# Minibinder variants against an Arthrobacter DUF4398 protein

The target was a DUF4398 domain-containing protein from Arthrobacter.

Target sequence: MSRLRMVSVAAVLLAGTALTGCESAGLEPGTAEELQGEVSAVTEAASAGRYQEALQDLDDLTVRLETATRQGEVSANRGQRIGEAIDAVRLSLETEISLQK

Starting binder sequence: SKKTAKELKEEIEEVIEEIEDGNFDLIEELEELLDEYLDAADEENSIDKIEIRLKILAALQKVKRELNEDDEAVKKALEKSHKRFFKSIKEQ

Folding the sequences together gives this model.
Amino acid sequence: MSRLRMVSVAAVLLAGTALTGCESAGLEPGTAEELQGEVSAVTEAASAGRYQEALQDLDDLTVRLETATRQGEVSANRGQRIGEAIDAVRLSLETEISLQK
Amino acid sequence: SKKTAKELKEEIEEVIEEIEDGNFDLIEELEELLDEYLDAADEENSIDKIEIRLKILAALQKVKRELNEDDEAVKKALEKSHKRFFKSIKEQ
């Protein structure tokens, strides 16, 4: 696998996720919009290497997700799966911060 | 025939696991699956998009970590790609 090709594909994946930030209203339009906005903030900060900022944004996302799940706007099953994905991102960010010597 | 958003989400998750295991050739396939997923997804999938976006971010950070350990030149190329990506977003 060409390492240069991998870098180019990674940039396209980040572009694809950012382009889905526009909302069409669903069953929970305000909640989905807020959560997607927080994901965009985490993604932007992490991609720029601003890992402490990304962690702060991820904490904000976690609080919003927890609130939405308690209010029934996100099912318990979906809330659990998103929480697991948040944990994976958090571990990645904390690893990068610990290696910044 | 056209795959459902649920079927595409499952395929994306499988491809992400392979990429995290080191099969970086599949990053291009992930791109194609993501495009198909965004076309198939509707308003009822809005919350599932959040899960997928976070999983992709975690995978890409792991790939970036592994590439940075291998070669300084690859690290610089990845940084250039990230900068072009953010420039593209701002111009929209």
């Amino acid at each position: 696998m060409s390492r240069l090709r991998m870098v180019s594909v990674a940039a396209v994946l980040l572009a694809g996720t950012a382009l889905t930030g526009c909302e069409s209203a669903g069953l929970e339009p305000g909640t989905a919009e807020e959560l997607q906005g927080e994901v965009s903030a985490v993604t932007e900060a992490a991609s720029a290497g601003r890992y402490q900022e990304a962690l702060q944004d991820l904490d904000d996302l976690t609080v919003r997700l927890e609130t939405a799940t308690r209010q029934g706007e996100v099912s318990a099953n979906r809330g659990q799966r998103i929480g697991e994905a948040i944990d994976a991102v958090r571990l990645s960010l904390e690893t990068e911060i610990s290696l910044q010597k | 025939s056209k795959k459902t958003a649920k079927e595409l989400k499952e395929e994306i998750e499988e491809v992400i696991e392979e990429i995290e295991d080191g099969n970086f050739d599949l990053i291009e396939e992930l791109e194609e699956l993501l495009d198909e997923y965004l076309d198939a997804a509707d308003e009822e999938n809005s919350i599932d998009k959040i899960e997928i976006r976070l999983k992709i971010l975690a995978a890409l950070q792991k790939v970036k970590r592994e590439l940075n350990e291998d070669d300084e030149a690859v690290k610089k190329a990845l940084e250039k790609s990230h900068k072009r990506f953010f420039k593209s977003i701002k111009e929209q």

All structures and binding outcomes described here were computed predictions, and none was measured experimentally.

1. The first mutant carried I47F and K64R, both in binder helix 3. Ile47 had rested against target Ala32, Val74 and Arg78, while Lys64 grazed target Ala46, Ser47 and Tyr51. The mutant scored above the starting design and became the reference, the base for subsequent mutations. In a shifted pose, Phe47 also reached target Thr31, Leu35 and Ile82, and Arg64 hydrogen-bonded to Tyr51 and the backbones of Ala46 and Ser47. Fuller packing, the new bonds or both may have helped.

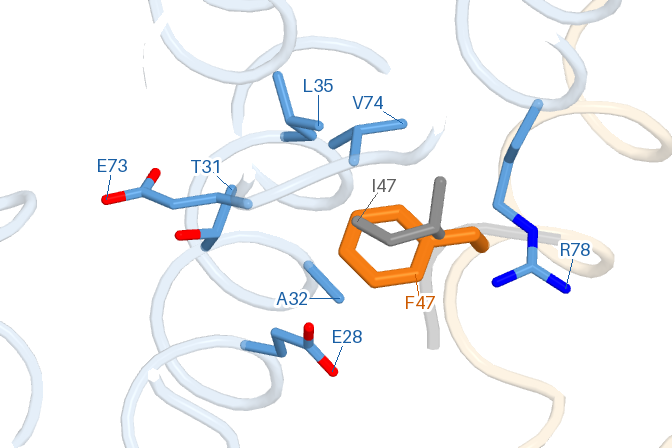
I47F near target Thr31, Leu35 and Val74, with the old side chain gray, the new one orange and target residues blue. In every panel, a dashed line is a polar contact in that particular model; some don't hold up in repeat predictions, and the text doesn't count them.

2. F47Y and L54W changed two hydrophobic residues: Phe47, in its patch around target Leu35, and Leu54, which contacted target Val39, Leu61, Ala85 and Val89. This pair scored far below the reference. No reliable pose emerged, so an ill-placed hydroxyl or an oversized indole could only be suspected.

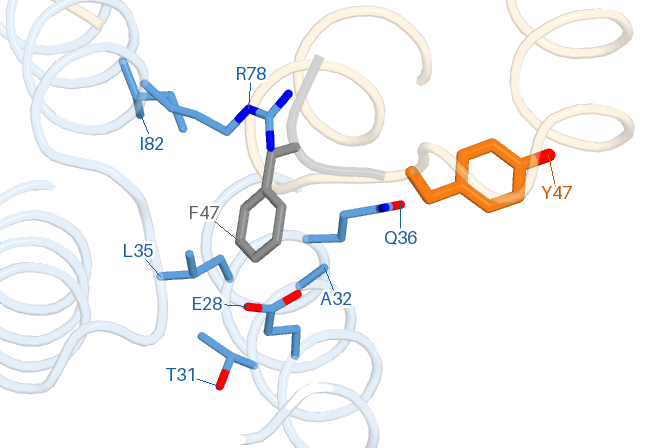
F47Y laid onto the earlier pose, beside target Ala32, Leu35 and Ile82.

3. A58K and Q61M lay farther along helix 3, where Ala58 met target Ala88 and Val89, and Gln61 brushed target Ala46, Tyr51, Ser92, Leu93 and Glu96. The mutant scored below the reference. It adopted a different pose in which neither new residue kept a stable contact. A long, charged lysine plausibly fitted badly in alanine's nonpolar niche.

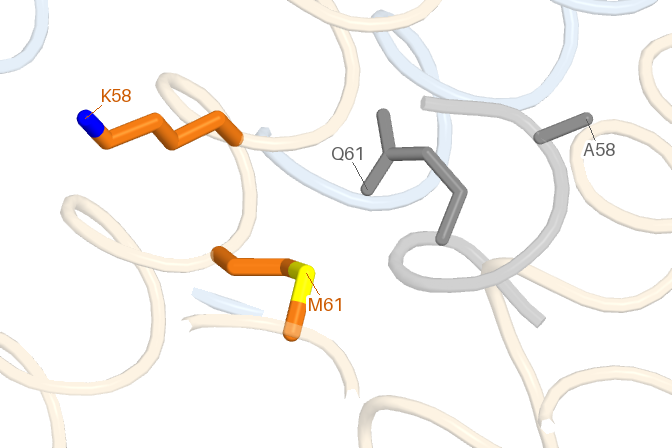
A58K and Q61M, with the old binder laid onto the new pose.

4. R53E was paired with L54H. Binder Arg53 had packed against target Val39 and Ser40 and hydrogen-bonded to Ser40 and the Gln36 backbone, next to Leu54's hydrophobic site. Together the mutations scored far below the reference, and the binder could not be placed with confidence. Losing arginine's hydrogen-bond donors or burying a polar histidine could each have been responsible.

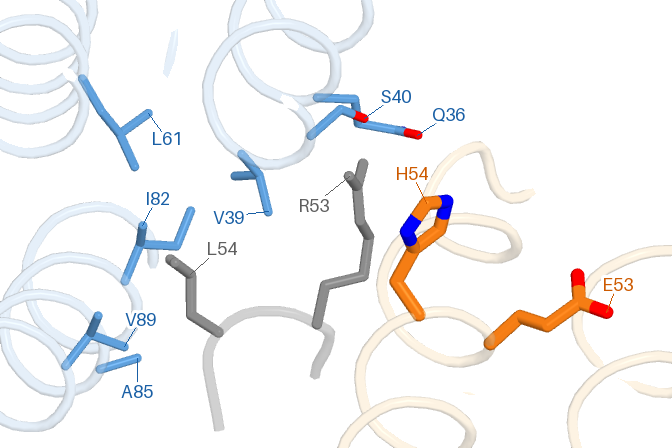
R53E and L54H laid onto the earlier pose, near target Gln36, Val39, Ser40 and Val89.

5. F47K replaced the ring lying against target Leu35 and Ile82, and K90A changed a helix 4 residue with no lasting target contact. The score fell far below the reference. Neither new residue held a contact, the pose moved, and binder Arg53 lost its bond to the target's Gln36 backbone. Removal of the hydrophobic ring was the likelier cause.

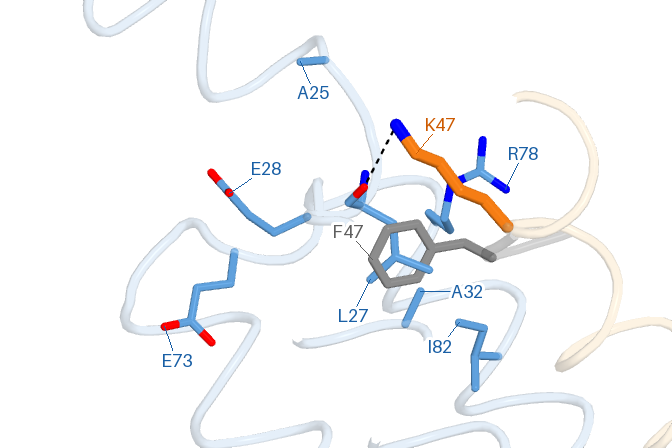
F47K near target Ala32, Arg78 and Ile82.

6. S46T and E51D altered the early part of helix 3. Ser46 had made a backbone hydrogen bond with target Gln36, and Glu51 a salt bridge with target Arg81. This mutant scored far below the reference. Thr46 lay against target Ala32, Asp51 scarcely reached Arg81, and the shifted binder lost Phe47's contacts with target Thr31 and Ala32. Threonine's branch or the shorter acid may have displaced the helix.

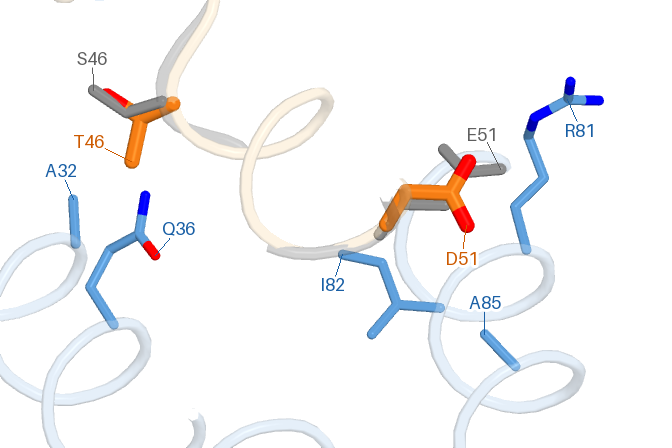
S46T and E51D with target Ala32, Gln36 and Arg81.

7. K49H and K90E replaced two binder lysines, of which only Lys49 steadily touched the target, at Gln36. The combination scored far below the reference and gave no dependable pose. That modest contact did not readily explain so large a drop.

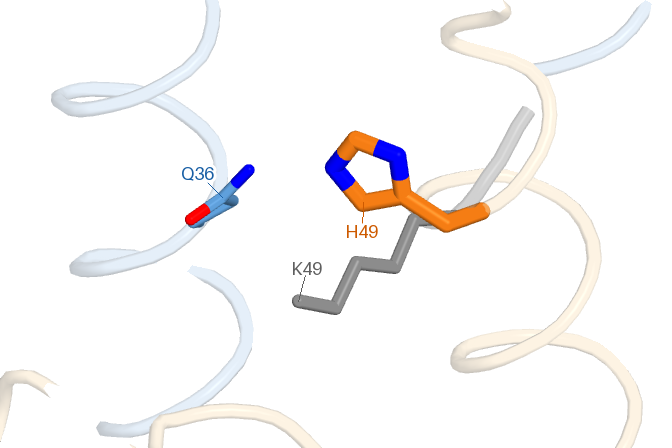
K49H beside target Gln36.

8. I50Q accompanied R53Y. Ile50 had nestled among target Ala32, Leu35, Gln36 and Ile82, and Arg53 had bonded to target Gln36 and Ser40. The resulting score was far below the reference, with the pose left uncertain. Hydrophobic packing and hydrogen bonding may both have suffered.

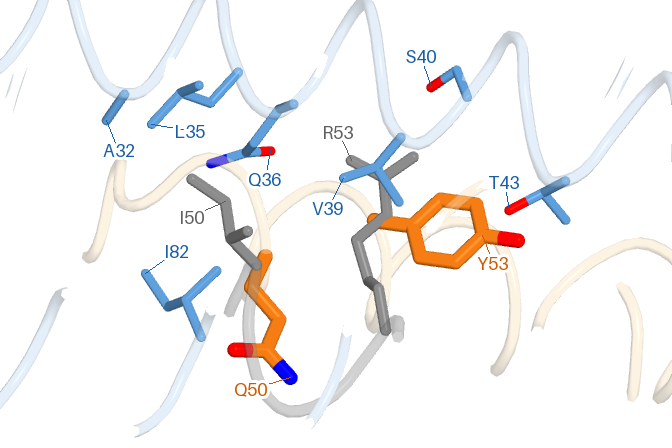
I50Q and R53Y laid onto the earlier pose, near target Leu35, Gln36 and Ser40.

9. Q61M was now made alone, replacing the glutamine that skimmed target Ser92, Leu93 and their neighbors. It scored above the reference and was carried forward. Met61 settled against Ser92 and Leu93, although binder Lys49 lost its packing on target Gln36. A flexible, nonpolar chain apparently suited this surface, which pointed to A58K as the liability in mutant 3.

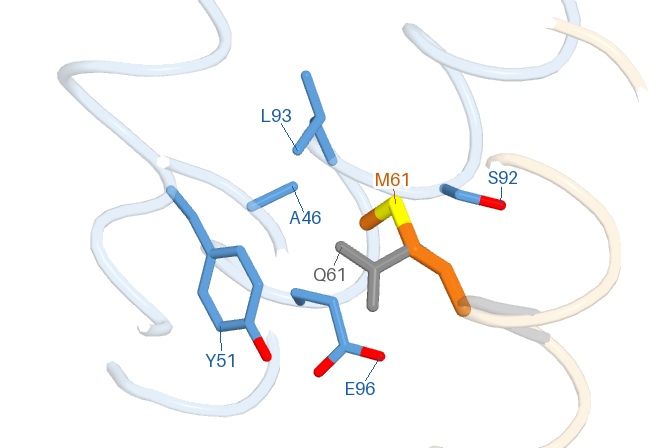
Q61M among target Ala46, Tyr51, Ser92 and Leu93.

10. E51D shortened the salt-bridge partner of target Arg81, while F86V removed a helix 4 ring resting on target Ser47. The mutant scored about level with the reference and was not kept. Asp51 traded the bridge for contact with target Ile82, Val86 grazed target Ser40, and binder His82 gained a hydrogen bond to target Glu44. The bridge seemed dispensable here, casting some suspicion on S46T in mutant 6.

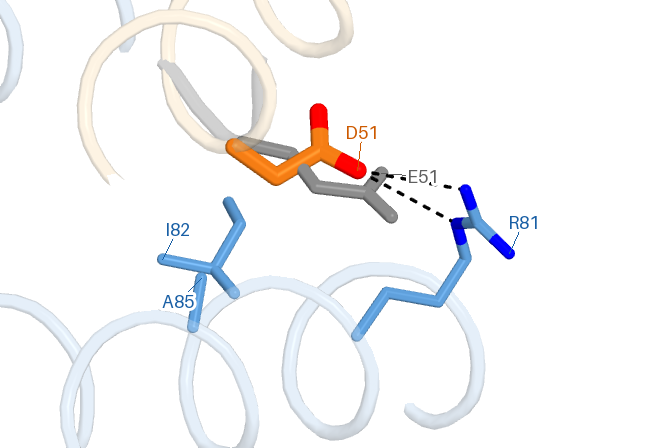
E51D near target Arg81, Ile82 and Ala85.

11. N68G, in a loop, and L78M, in helix 4, changed residues that had no persistent target contact. Scoring above the reference, this mutant took its place. The pose shifted, Met78 reached target Ser47, and binder Arg53 gained packing against target Ser40. Methionine's reach or glycine's flexibility could have helped, but their effects were not separated.

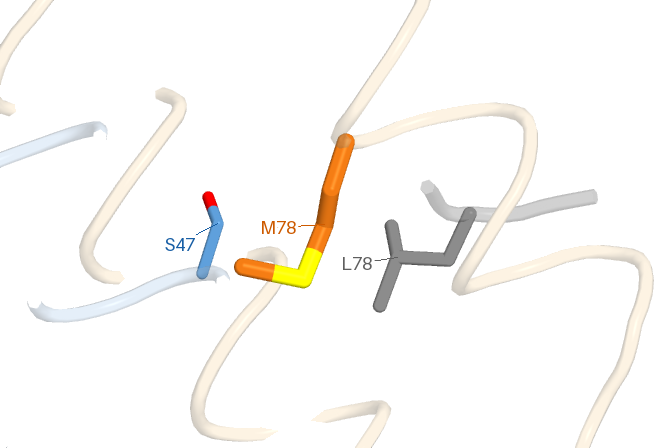
L78M beside target Ser47, with the old binder laid onto the new pose.

12. D21Q was combined with L57D. Asp21 in helix 1 had no regular target partner, whereas Leu57 in helix 3 lay against target Thr43 and Val89. The pair scored below the reference. Asp57 hydrogen-bonded to Thr43 but no longer touched Val89, and the bond probably did not repay placing a charge on a partly nonpolar surface.

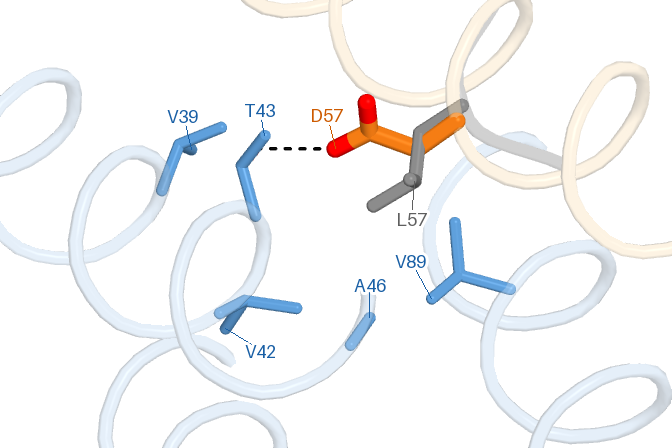
L57D with target Val39, Thr43 and Val89.

13. E18H changed a helix 1 residue that made no sustained contact with the target. Its score was about even with the reference, which was retained. His18 found no steady partner either, consistent with a position outside the interface.

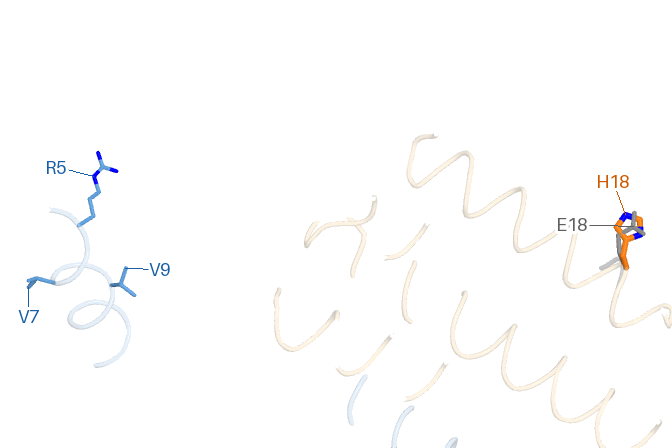
E18H with target Arg5, Val7 and Val9.

14. L54Y replaced the leucine seated among target Val39, Leu61, Ala85 and Val89. This single mutation scored far below the reference. Tyr54 kept those neighbors and added target Val42, Leu58 and Ile86, but the pose moved and binder Arg65 lost contact with target Thr95. Touching more residues did not ensure a better fit: the site seemed to prefer an aliphatic chain to a rigid ring bearing a polar group, in keeping with mutants 2 and 4.

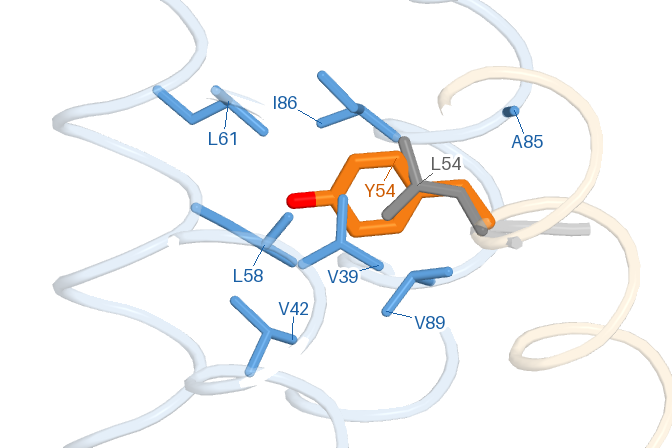
L54Y among target Val39, Leu58, Leu61 and Val89.

15. F47D and K49Y replaced the ring packed between target Leu35 and Arg78 and a lysine that now only brushed target Gln36. They scored far below the reference. Both new residues made only glancing contacts in a shifted pose, and binder Ile50 lost target Ala32. As in mutant 5, a charged residue was probably a poor substitute for phenylalanine.

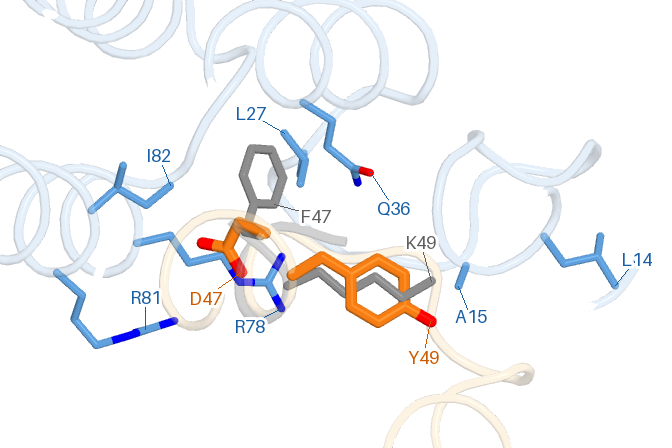
F47D and K49Y near target Leu27, Gln36 and Arg78, with the old binder laid onto the new pose.

16. R53L and I89A both involved target Gln36: Arg53 hydrogen-bonded to it and to neighboring Ser40, and Ile89 leaned on it from helix 4. This mutant scored below the reference. Leu53 merely grazed target Val39 and Ala89 held no contact, though binder Phe85 gained packing on Val39 and Ser40. The missing hydrogen bonds were a likely cost, possibly compounded by the loss of Ile89.

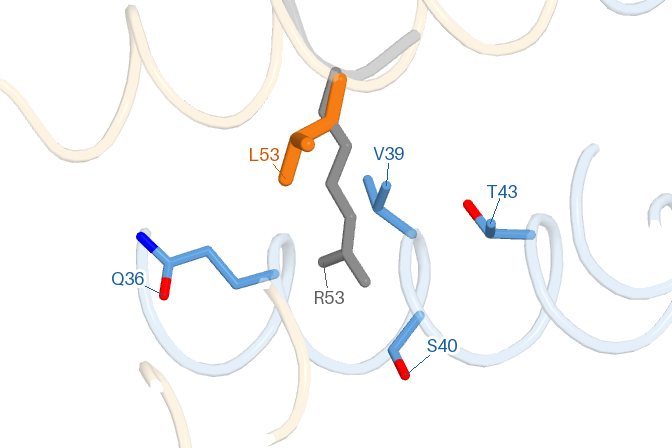
R53L near target Gln36, Val39 and Ser40.

17. N23L changed a loop residue without a stable contact, and R65Q changed a helix 3 arginine that lay along target Thr95, Glu96 and Leu99, salt-bridged to Glu96. The score dropped far below the reference. In a shifted pose, Gln65 kept that packing and hydrogen-bonded to Glu96 and the backbone of target Ser92. Neutral bonds may not have replaced the charge pair, although N23L could also have contributed.

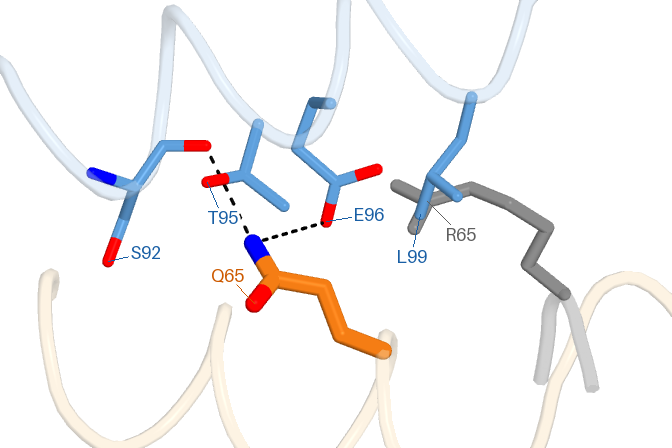
R65Q near target Ser92, Glu96 and Leu99, with the old binder laid onto the new pose.

The best design was mutant 11, which carried I47F, Q61M, K64R, N68G and L78M. It scored far above the start, and its interface was predicted with confidence.

Final binder sequence: SKKTAKELKEEIEEVIEEIEDGNFDLIEELEELLDEYLDAADEENSFDKIEIRLKILAALMKVRRELGEDDEAVKKAMEKSHKRFFKSIKEQ

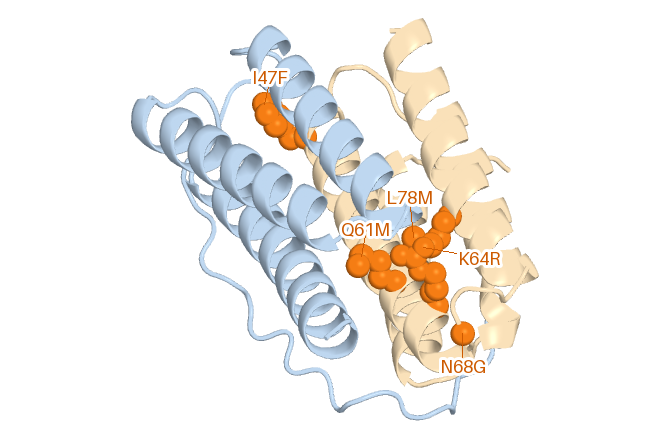
The final complex, with the target pale blue, the binder pale orange and side chains that differ from the start as orange spheres.

The predictions favored a binder with a hydrophobic stripe along helix 3: Phe47 and Ile50 against target Leu35 and Ile82, Leu54, Leu57 and a small Ala58 around target Val89, and Met61 against target Ser92 and Leu93. Arginines bordered the stripe, with Arg53 bonding to target Gln36 and Ser40, Arg64 to target Tyr51 and nearby backbone, and Arg65 pairing with target Glu96. Helix 4 added contacts through Met78, His82 and Ile89.

Single mutations gave the firmest guidance, favoring methionine over glutamine at binder position 61 and leucine over tyrosine at 54. Less directly, the double mutants suggested that predicted binding was best preserved by avoiding charged or polar residues at 47, 50, 57 and 58, other rings at 54, and the loss of arginine at 53 or 65.